# Fitting a helical minibinder to a STAS domain

A tryptophan on one of the target's helices marks this binding site, alongside several phenylalanines and some charged side chains. The target is a STAS domain-containing protein from Anaeromyxobacter, and its partner is a 70-residue minibinder.

Target sequence: MTGASIVRWQAGDAVVLAVHGAFDGASAWALRLAMEESDAARFVVDLTHAVEAFEFAASILANFAREARRTKRVSFLPGTPDHARLLAGFGLEMIEDEVEIPIAGPRWSAETDLESGATA

Starting binder: SRARRAFRRLLRIIRRIGRRFGISDRAVAEVIKFLEAVFAENDDDDDEDELDRAMDDFLSFVRFRRERRR

Folding the sequences together gives this model.
Amino acid sequence: MTGASIVRWQAGDAVVLAVHGAFDGASAWALRLAMEESDAARFVVDLTHAVEAFEFAASILANFAREARRTKRVSFLPGTPDHARLLAGFGLEMIEDEVEIPIAGPRWSAETDLESGATA
Amino acid sequence: SRARRAFRRLLRIIRRIGRRFGISDRAVAEVIKFLEAVFAENDDDDDEDELDRAMDDFLSFVRFRRERRR
């Protein structure tokens, strides 16, 4: 039950989806559903807190990003060089540094990981 | 039930495709665990679209793995 978790918040015009735990098929599926439910046009999948990254997860999101490219732009913030190689192998767009995400959030706080809904 | 039998048949097909296309046993096991979770969350046959989508994701994964093997 307590597998990977996804922390969601708004950073400017982008919805940021941060993965904590494994970036695997289950978390990629959850990321896809979260992006499909949102009307936002821009998403950042933040892997800087991910423990592992699996090829199948990247494949799921590559398929989604291609299918949704007319309405959604999905980019990734890799946490390690291995993440970047994996994402590049699937042709996924990466943010090369954090300058594109105006992240104002603090470091982890135990009370913010699941409470906030992104509201304007 | 019929849905469960159909799902087990799908899993056999996934294993066969994995072997034919050189996907490691570990990677296939992850896909199967994921599909089992999707199937378990949709207790009824009403969510066939979710399983179809998951199958498409697996086939896309197989395609990407083949392109990397060259």

All structures and outcomes here are computed predictions, not measurements.

Target residues are always identified as such; the rest are the binder's. Initially, binder helix 2 lays E30, V31, F34 and V38 across target G25, W29, F54 and F56. Helix 3 runs from target W29, met by E50, R53 and A54, to target E55, paired with R65 and R68. Each design is built from, and compared with, the best so far, called the working design.

## Design 1

Problem: Any binding penalty from E50->F, R53->K and F61->L?

Solution: Yes, a penalty is predicted. In the working design, E50 and R53 lie against target W29, while F61 covers target E55, F56 and S59. Shorter side chains at 53 and 61 may loosen helix 3, but the variant cannot be placed reliably.

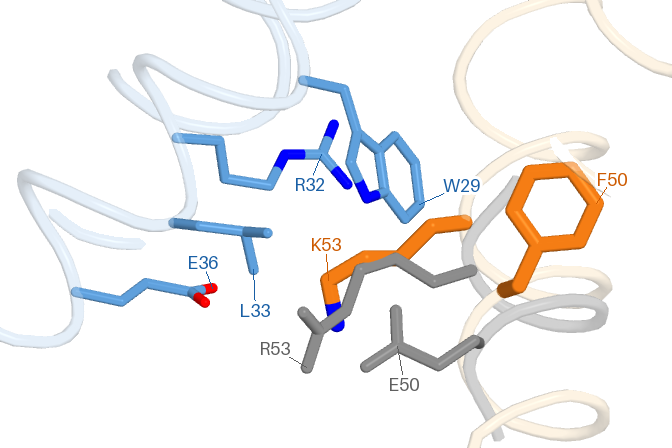
R53->K and E50->F, old side chains gray and new orange, with target W29, R32 and E36 in blue. Here and below, any dashes link polar atoms that lie close in one sampled model; the text counts only contacts that most of the models share.

## Design 2

Problem: What happens to binding with E30->K, F58->W and F61->A?

Solution: It likely falls sharply. E30 normally hydrogen-bonds to the backbone of target G25, and F58 only grazes target F56. No dependable arrangement emerges, though the charge reversal and the loss of F61's ring are plausible causes.

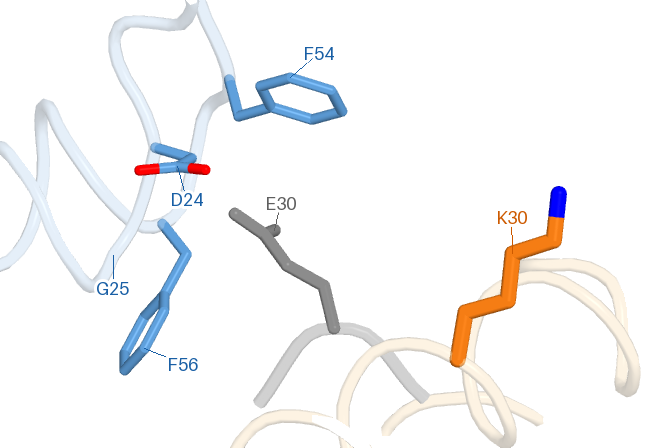
E30->K, overlaid on the earlier pose, near target D24, G25 and F54.

## Design 3

Problem: Are A54->E and R68->P favourable or unfavourable for binding?

Solution: Strongly unfavourable, by prediction. A54 sits against target W29, where glutamate may be too bulky. Proline cannot reproduce R68's salt bridge to target E55 and tends to disrupt helices. Both explanations are inferences, since the variant's placement is uncertain.

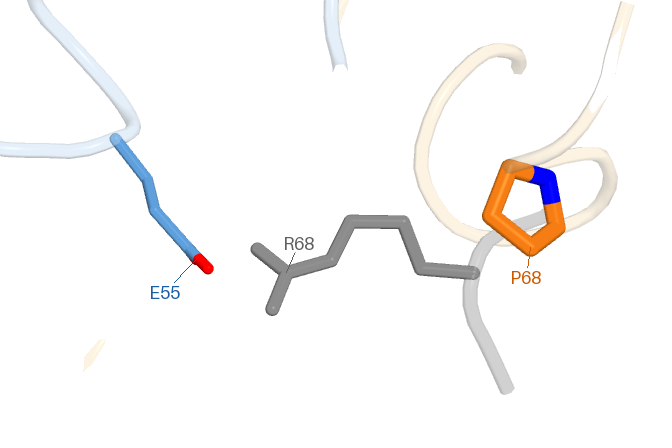
R68->P with target E55.

## Design 4

Problem: Is the variant with A54->S and D57->N predicted to bind more strongly?

Solution: No, it appears to bind more weakly. A54 touches target W29, while D57 rests on target F56 and I60 and hydrogen-bonds to target N63. Added polarity at 54 or lost charge at 57 could matter, but the new contacts are unresolved.

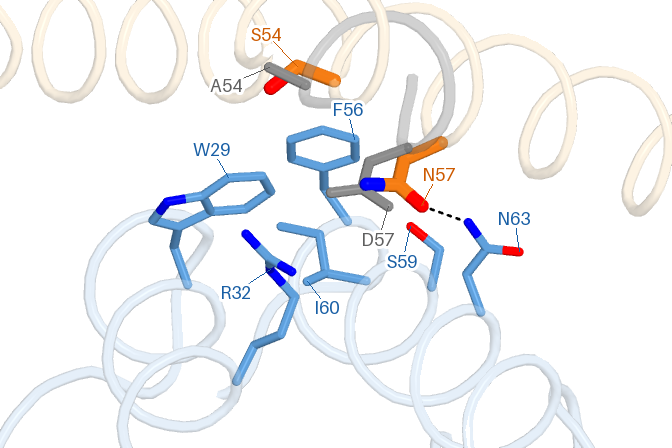
D57->N and A54->S among target W29, F56, I60 and N63.

## Design 5

Problem: Any binding penalty from F34->W and F58->Y?

Solution: None is predicted, and no bonus either. W34 keeps F34's contacts with target G25 and F56 but gives up target W29 and I60. Y58, like F58, only brushes target F56. A new hydrogen bond from S60 to target N63 may compensate. The starting binder remains the working design.

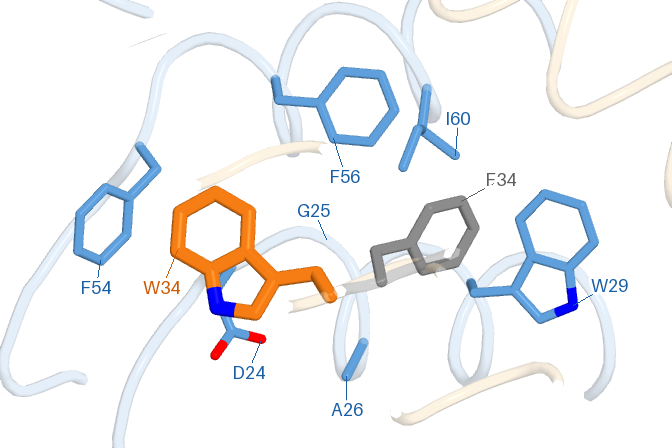
F34->W with target G25, W29, F56 and I60.

## Design 6

Problem: What happens to binding with D49->E, D57->L and F64->M?

Solution: It likely drops steeply. D49 has no lasting contact, and F64 leans on target F90. Leucine cannot supply D57's hydrogen bond to target N63, but without a trustworthy pose the cause stays open.

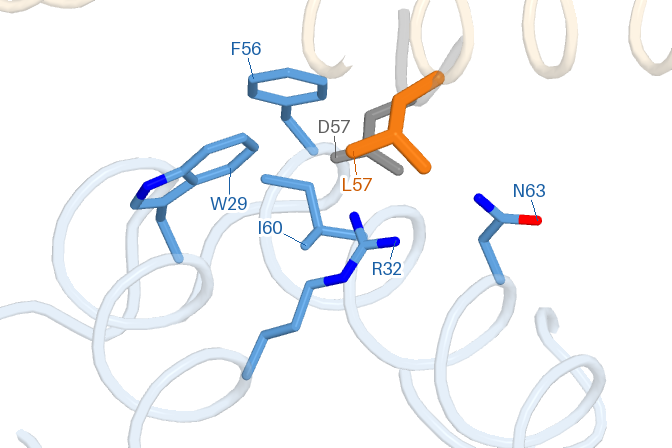
D57->L, superimposed on the earlier pose, near target W29, F56 and N63.

## Design 7

Problem: Are A27->E, K33->R and A37->H favourable or unfavourable?

Solution: Strongly favourable for predicted binding. None of these helix 2 positions holds a steady contact beforehand. E27 now lies against target F54 and E55 and hydrogen-bonds to the backbone of target E55 and F56. Carboxylates suit backbone NH groups, which may outweigh repulsion from target E55.

R33 only skims target F54 and H37 stays free, but R26 now engages target A53 and F54. D57's bond to target N63 and R68's bridge to target E55 are lost. E27 looks influential, though it is not tested alone. All three substitutions enter the working design.

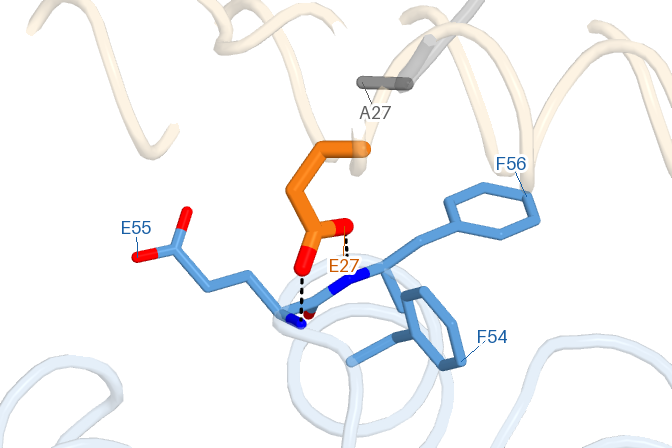
A27->E beside target F54, E55 and F56.

## Design 8

Problem: Is the variant with R26->F and F34->Y predicted to bind more strongly?

Solution: No, it appears to bind far more weakly. F26 still touches target F54 but lacks arginine's hydrogen bond to the backbone of target A53. Y34 trades target A26 for target I60. The binder shifts and E27 loses its hold on target F54 and E55, which may explain the decline.

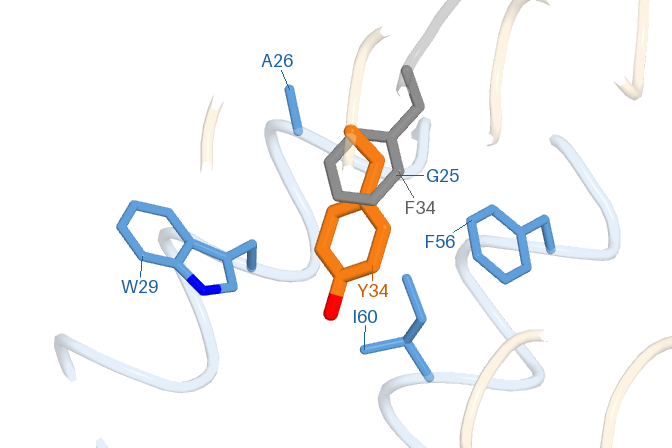
F34->Y with target A26, W29, F56 and I60.

## Design 9

Problem: Any binding penalty from R33->K, R53->A and F58->E?

Solution: Yes, a large predicted one. R33 and F58 hardly reach the target, whereas R53 lies along target W29 and R32. Alanine would shed that packing, and E58 may put charge near nonpolar target F56. The model is too uncertain to confirm either idea.

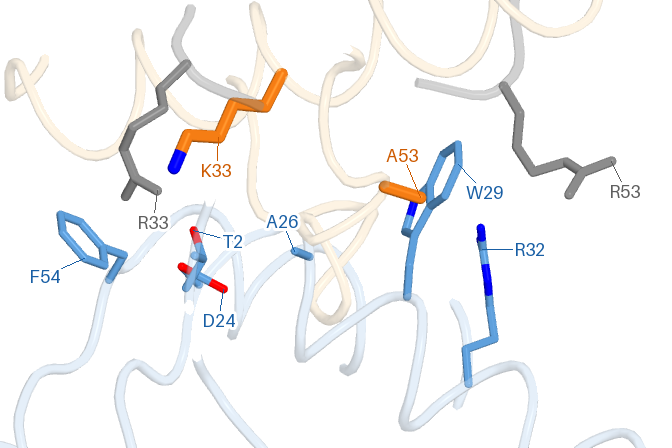
R53->A and R33->K, overlaid on the earlier pose, with target W29, R32 and F54.

## Design 10

Problem: What happens to binding with E30->Q and F58->W?

Solution: It likely goes down. Q30 keeps the backbone bond to target G25 and removes a like charge near target D24, but no longer packs against that residue. W58 remains marginal. The cost may lie elsewhere: R26 loses its bond to target A53, and V38 and D57 lose contacts with target W29.

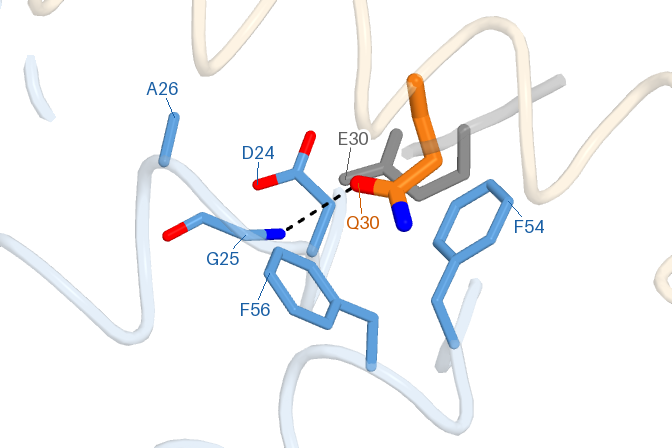
E30->Q near target D24, G25 and F54.

## Design 11

Problem: Are V31->I and R68->L favourable or unfavourable?

Solution: Neither; the prediction looks neutral. I31 meets target F56 as valine does, suggesting room for another carbon. L68 gives up arginine's packing and backbone hydrogen bond at target G89, apparently at little cost. Neither substitution is kept.

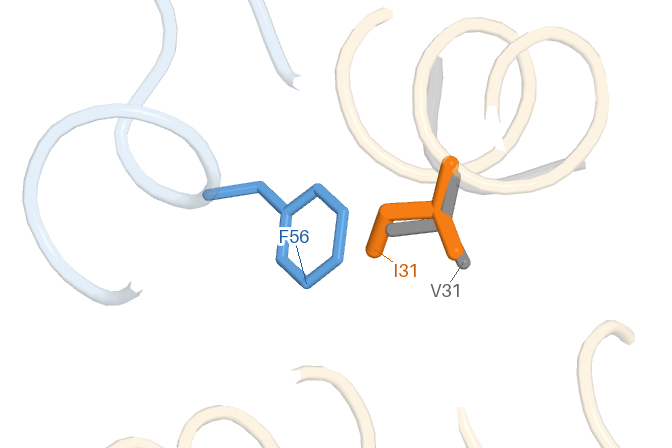
V31->I beside target F56.

## Design 12

Problem: Is the variant with R26->Y and E27->M predicted to bind more strongly?

Solution: No, it appears much weaker. Y26 retains contact with target F54 but not the bond to target A53, and M27 has none of glutamate's steady contacts. Hydrogen bonds to this stretch of target backbone seem to matter more than added hydrophobic surface.

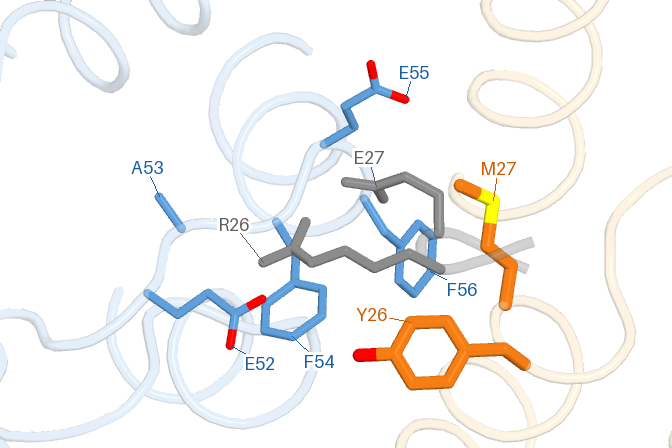
E27->M and R26->Y along target A53, F54, E55 and F56.

## Design 13

Problem: Any binding penalty from R26->Q, E50->P and F58->I?

Solution: Yes, a heavy one is expected. Q26 bonds to target E52 instead of the backbone of target A53. P50 largely withdraws from target W29, and D57 loses its hydrogen bond to that ring. I58 packs more fully on target F56 than F58 does, apparently without making up the difference.

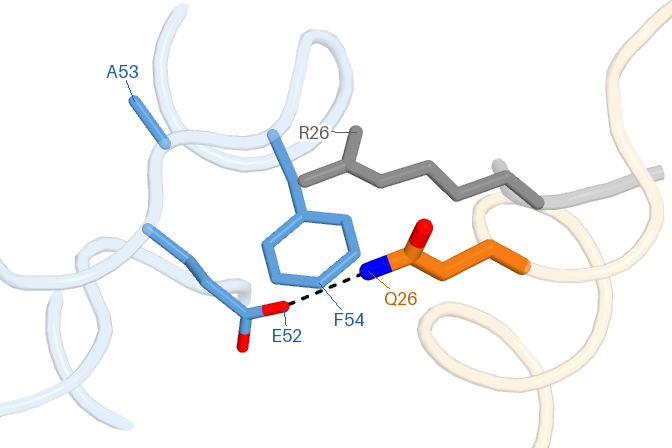
R26->Q with target E52, A53 and F54.

## Design 14

Problem: What happens to binding with E30->K, R53->Q and F61->L?

Solution: It likely falls a long way. K30 gains a salt bridge to target D24 but loses the backbone bond to target G25. Q53 preserves arginine's packing, while the smaller L61 misses target S59 and F90. Matching charges does not guarantee a better interface.

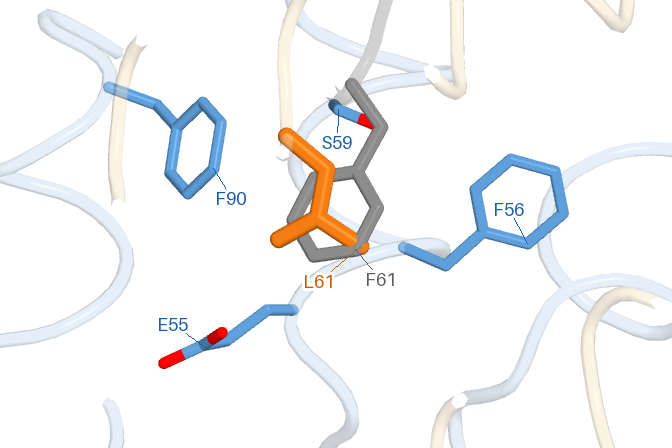
F61->L among target E55, F56, S59 and F90.

## Design 15

Problem: Are S60->D and F64->M favourable or unfavourable?

Solution: Favourable, according to the prediction. D60 gives up serine's hydrogen bond to target N63. However, M64 reaches target S59 and N63 as well as target F90, perhaps because a flexible chain fits where a ring cannot. R68 also bridges to target E55 and touches target F90.

Both substitutions join the working design. F64->M also appears in design 6, so its company evidently matters.

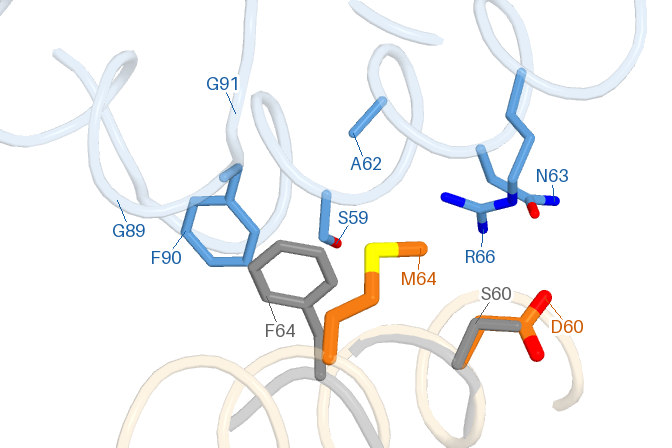
F64->M and S60->D near target S59, N63 and F90.

## Design 16

Problem: Is the variant with E30->D, F34->L and F58->Y predicted to bind more strongly?

Solution: No, it appears comparable. D30 reproduces glutamate's contacts, and Y58 stays peripheral. L34 loses target A26 but still covers target G25, W29 and F56, so an aromatic ring seems optional there. The working design is unchanged.

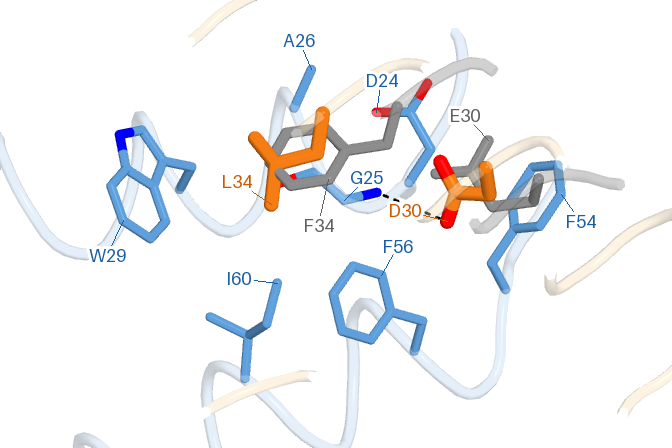
E30->D and F34->L with target D24, G25, W29 and F56.

## Design 17

Problem: Any binding penalty from A54->Y, F61->M and M64->G?

Solution: Yes, a severe one in the model. Y54 replaces alanine's packing on target W29 with hydrogen bonds to target W29 and R32, while V38 and R53 lose that tryptophan, possibly through crowding. M61 misses target S59. G64 forfeits all of methionine's contacts and may destabilize the helix.

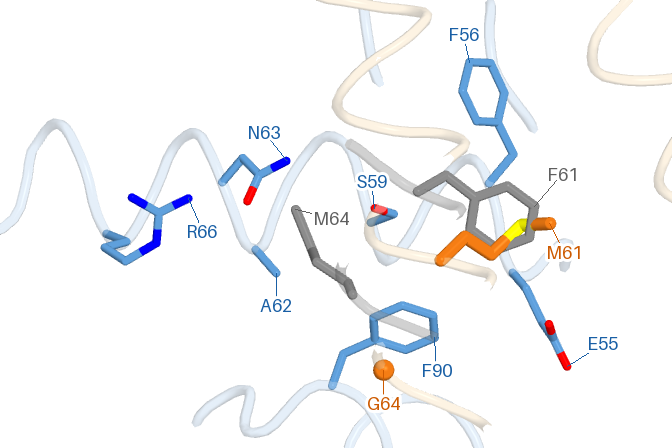
F61->M and M64->G near target F56, S59, N63 and F90.

## Design 18

Problem: What happens to binding with E30->D, E36->H and R53->Q?

Solution: It likely goes down. D30 keeps glutamate's contacts, and binder position 36 has no steady partner before or after. Q53 still touches target W29 but loses arginine's salt bridge to target E36, while V38 and D57 lose contacts with target W29. These losses offer a plausible explanation.

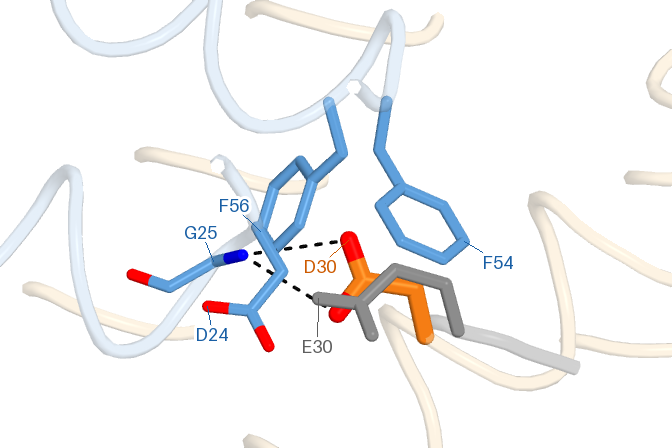
E30->D beside target D24, G25 and F54.

## What this target wants

Design 15 is the best overall, with predicted binding far better than the start. It carries A27->E, K33->R, A37->H, S60->D and F64->M.

Final binder: SRARRAFRRLLRIIRRIGRRFGISDREVAEVIRFLEHVFAENDDDDDEDELDRAMDDFLDFVRMRRERRR

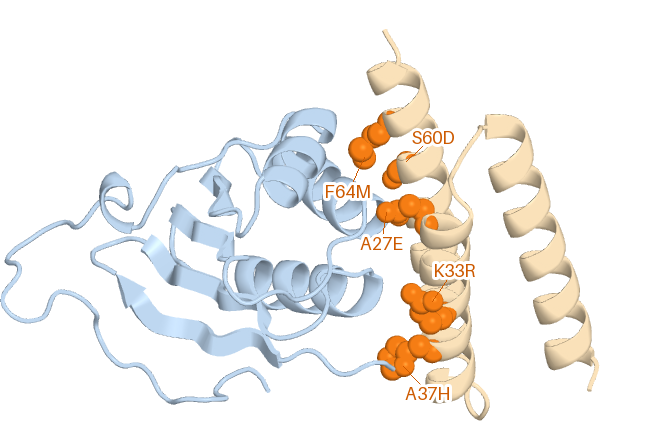
The final complex, target pale blue and binder pale orange, with side chains that differ from the start as orange spheres.

On helix 2, the predictions favour polar side chains that hydrogen-bond to the target's backbone: R26 to target A53, E27 to target E55 and F56, and glutamate or aspartate at 30 to target G25. Beside them, they favour hydrophobic cover for target F56 and W29: valine or isoleucine at 31, phenylalanine or leucine at 34, and V38. Tryptophan at 34 also looks tolerable in the starting binder.

On helix 3, they favour surrounding target W29 with long side chains at 50 and 53, a small A54 and a hydrogen-bonding D57. Nonpolar F61 and M64 cover target S59 and F90. Salt bridges join R53 to target E36, D57 to target R32, and R65 and R68 to target E55.

The predictions discourage giving up helix 2's backbone bonds, replacing R53, D57 or F61, enlarging A54, and putting proline or glycine into helix 3. Because these substitutions are all tested in combination, each individual preference remains an inference.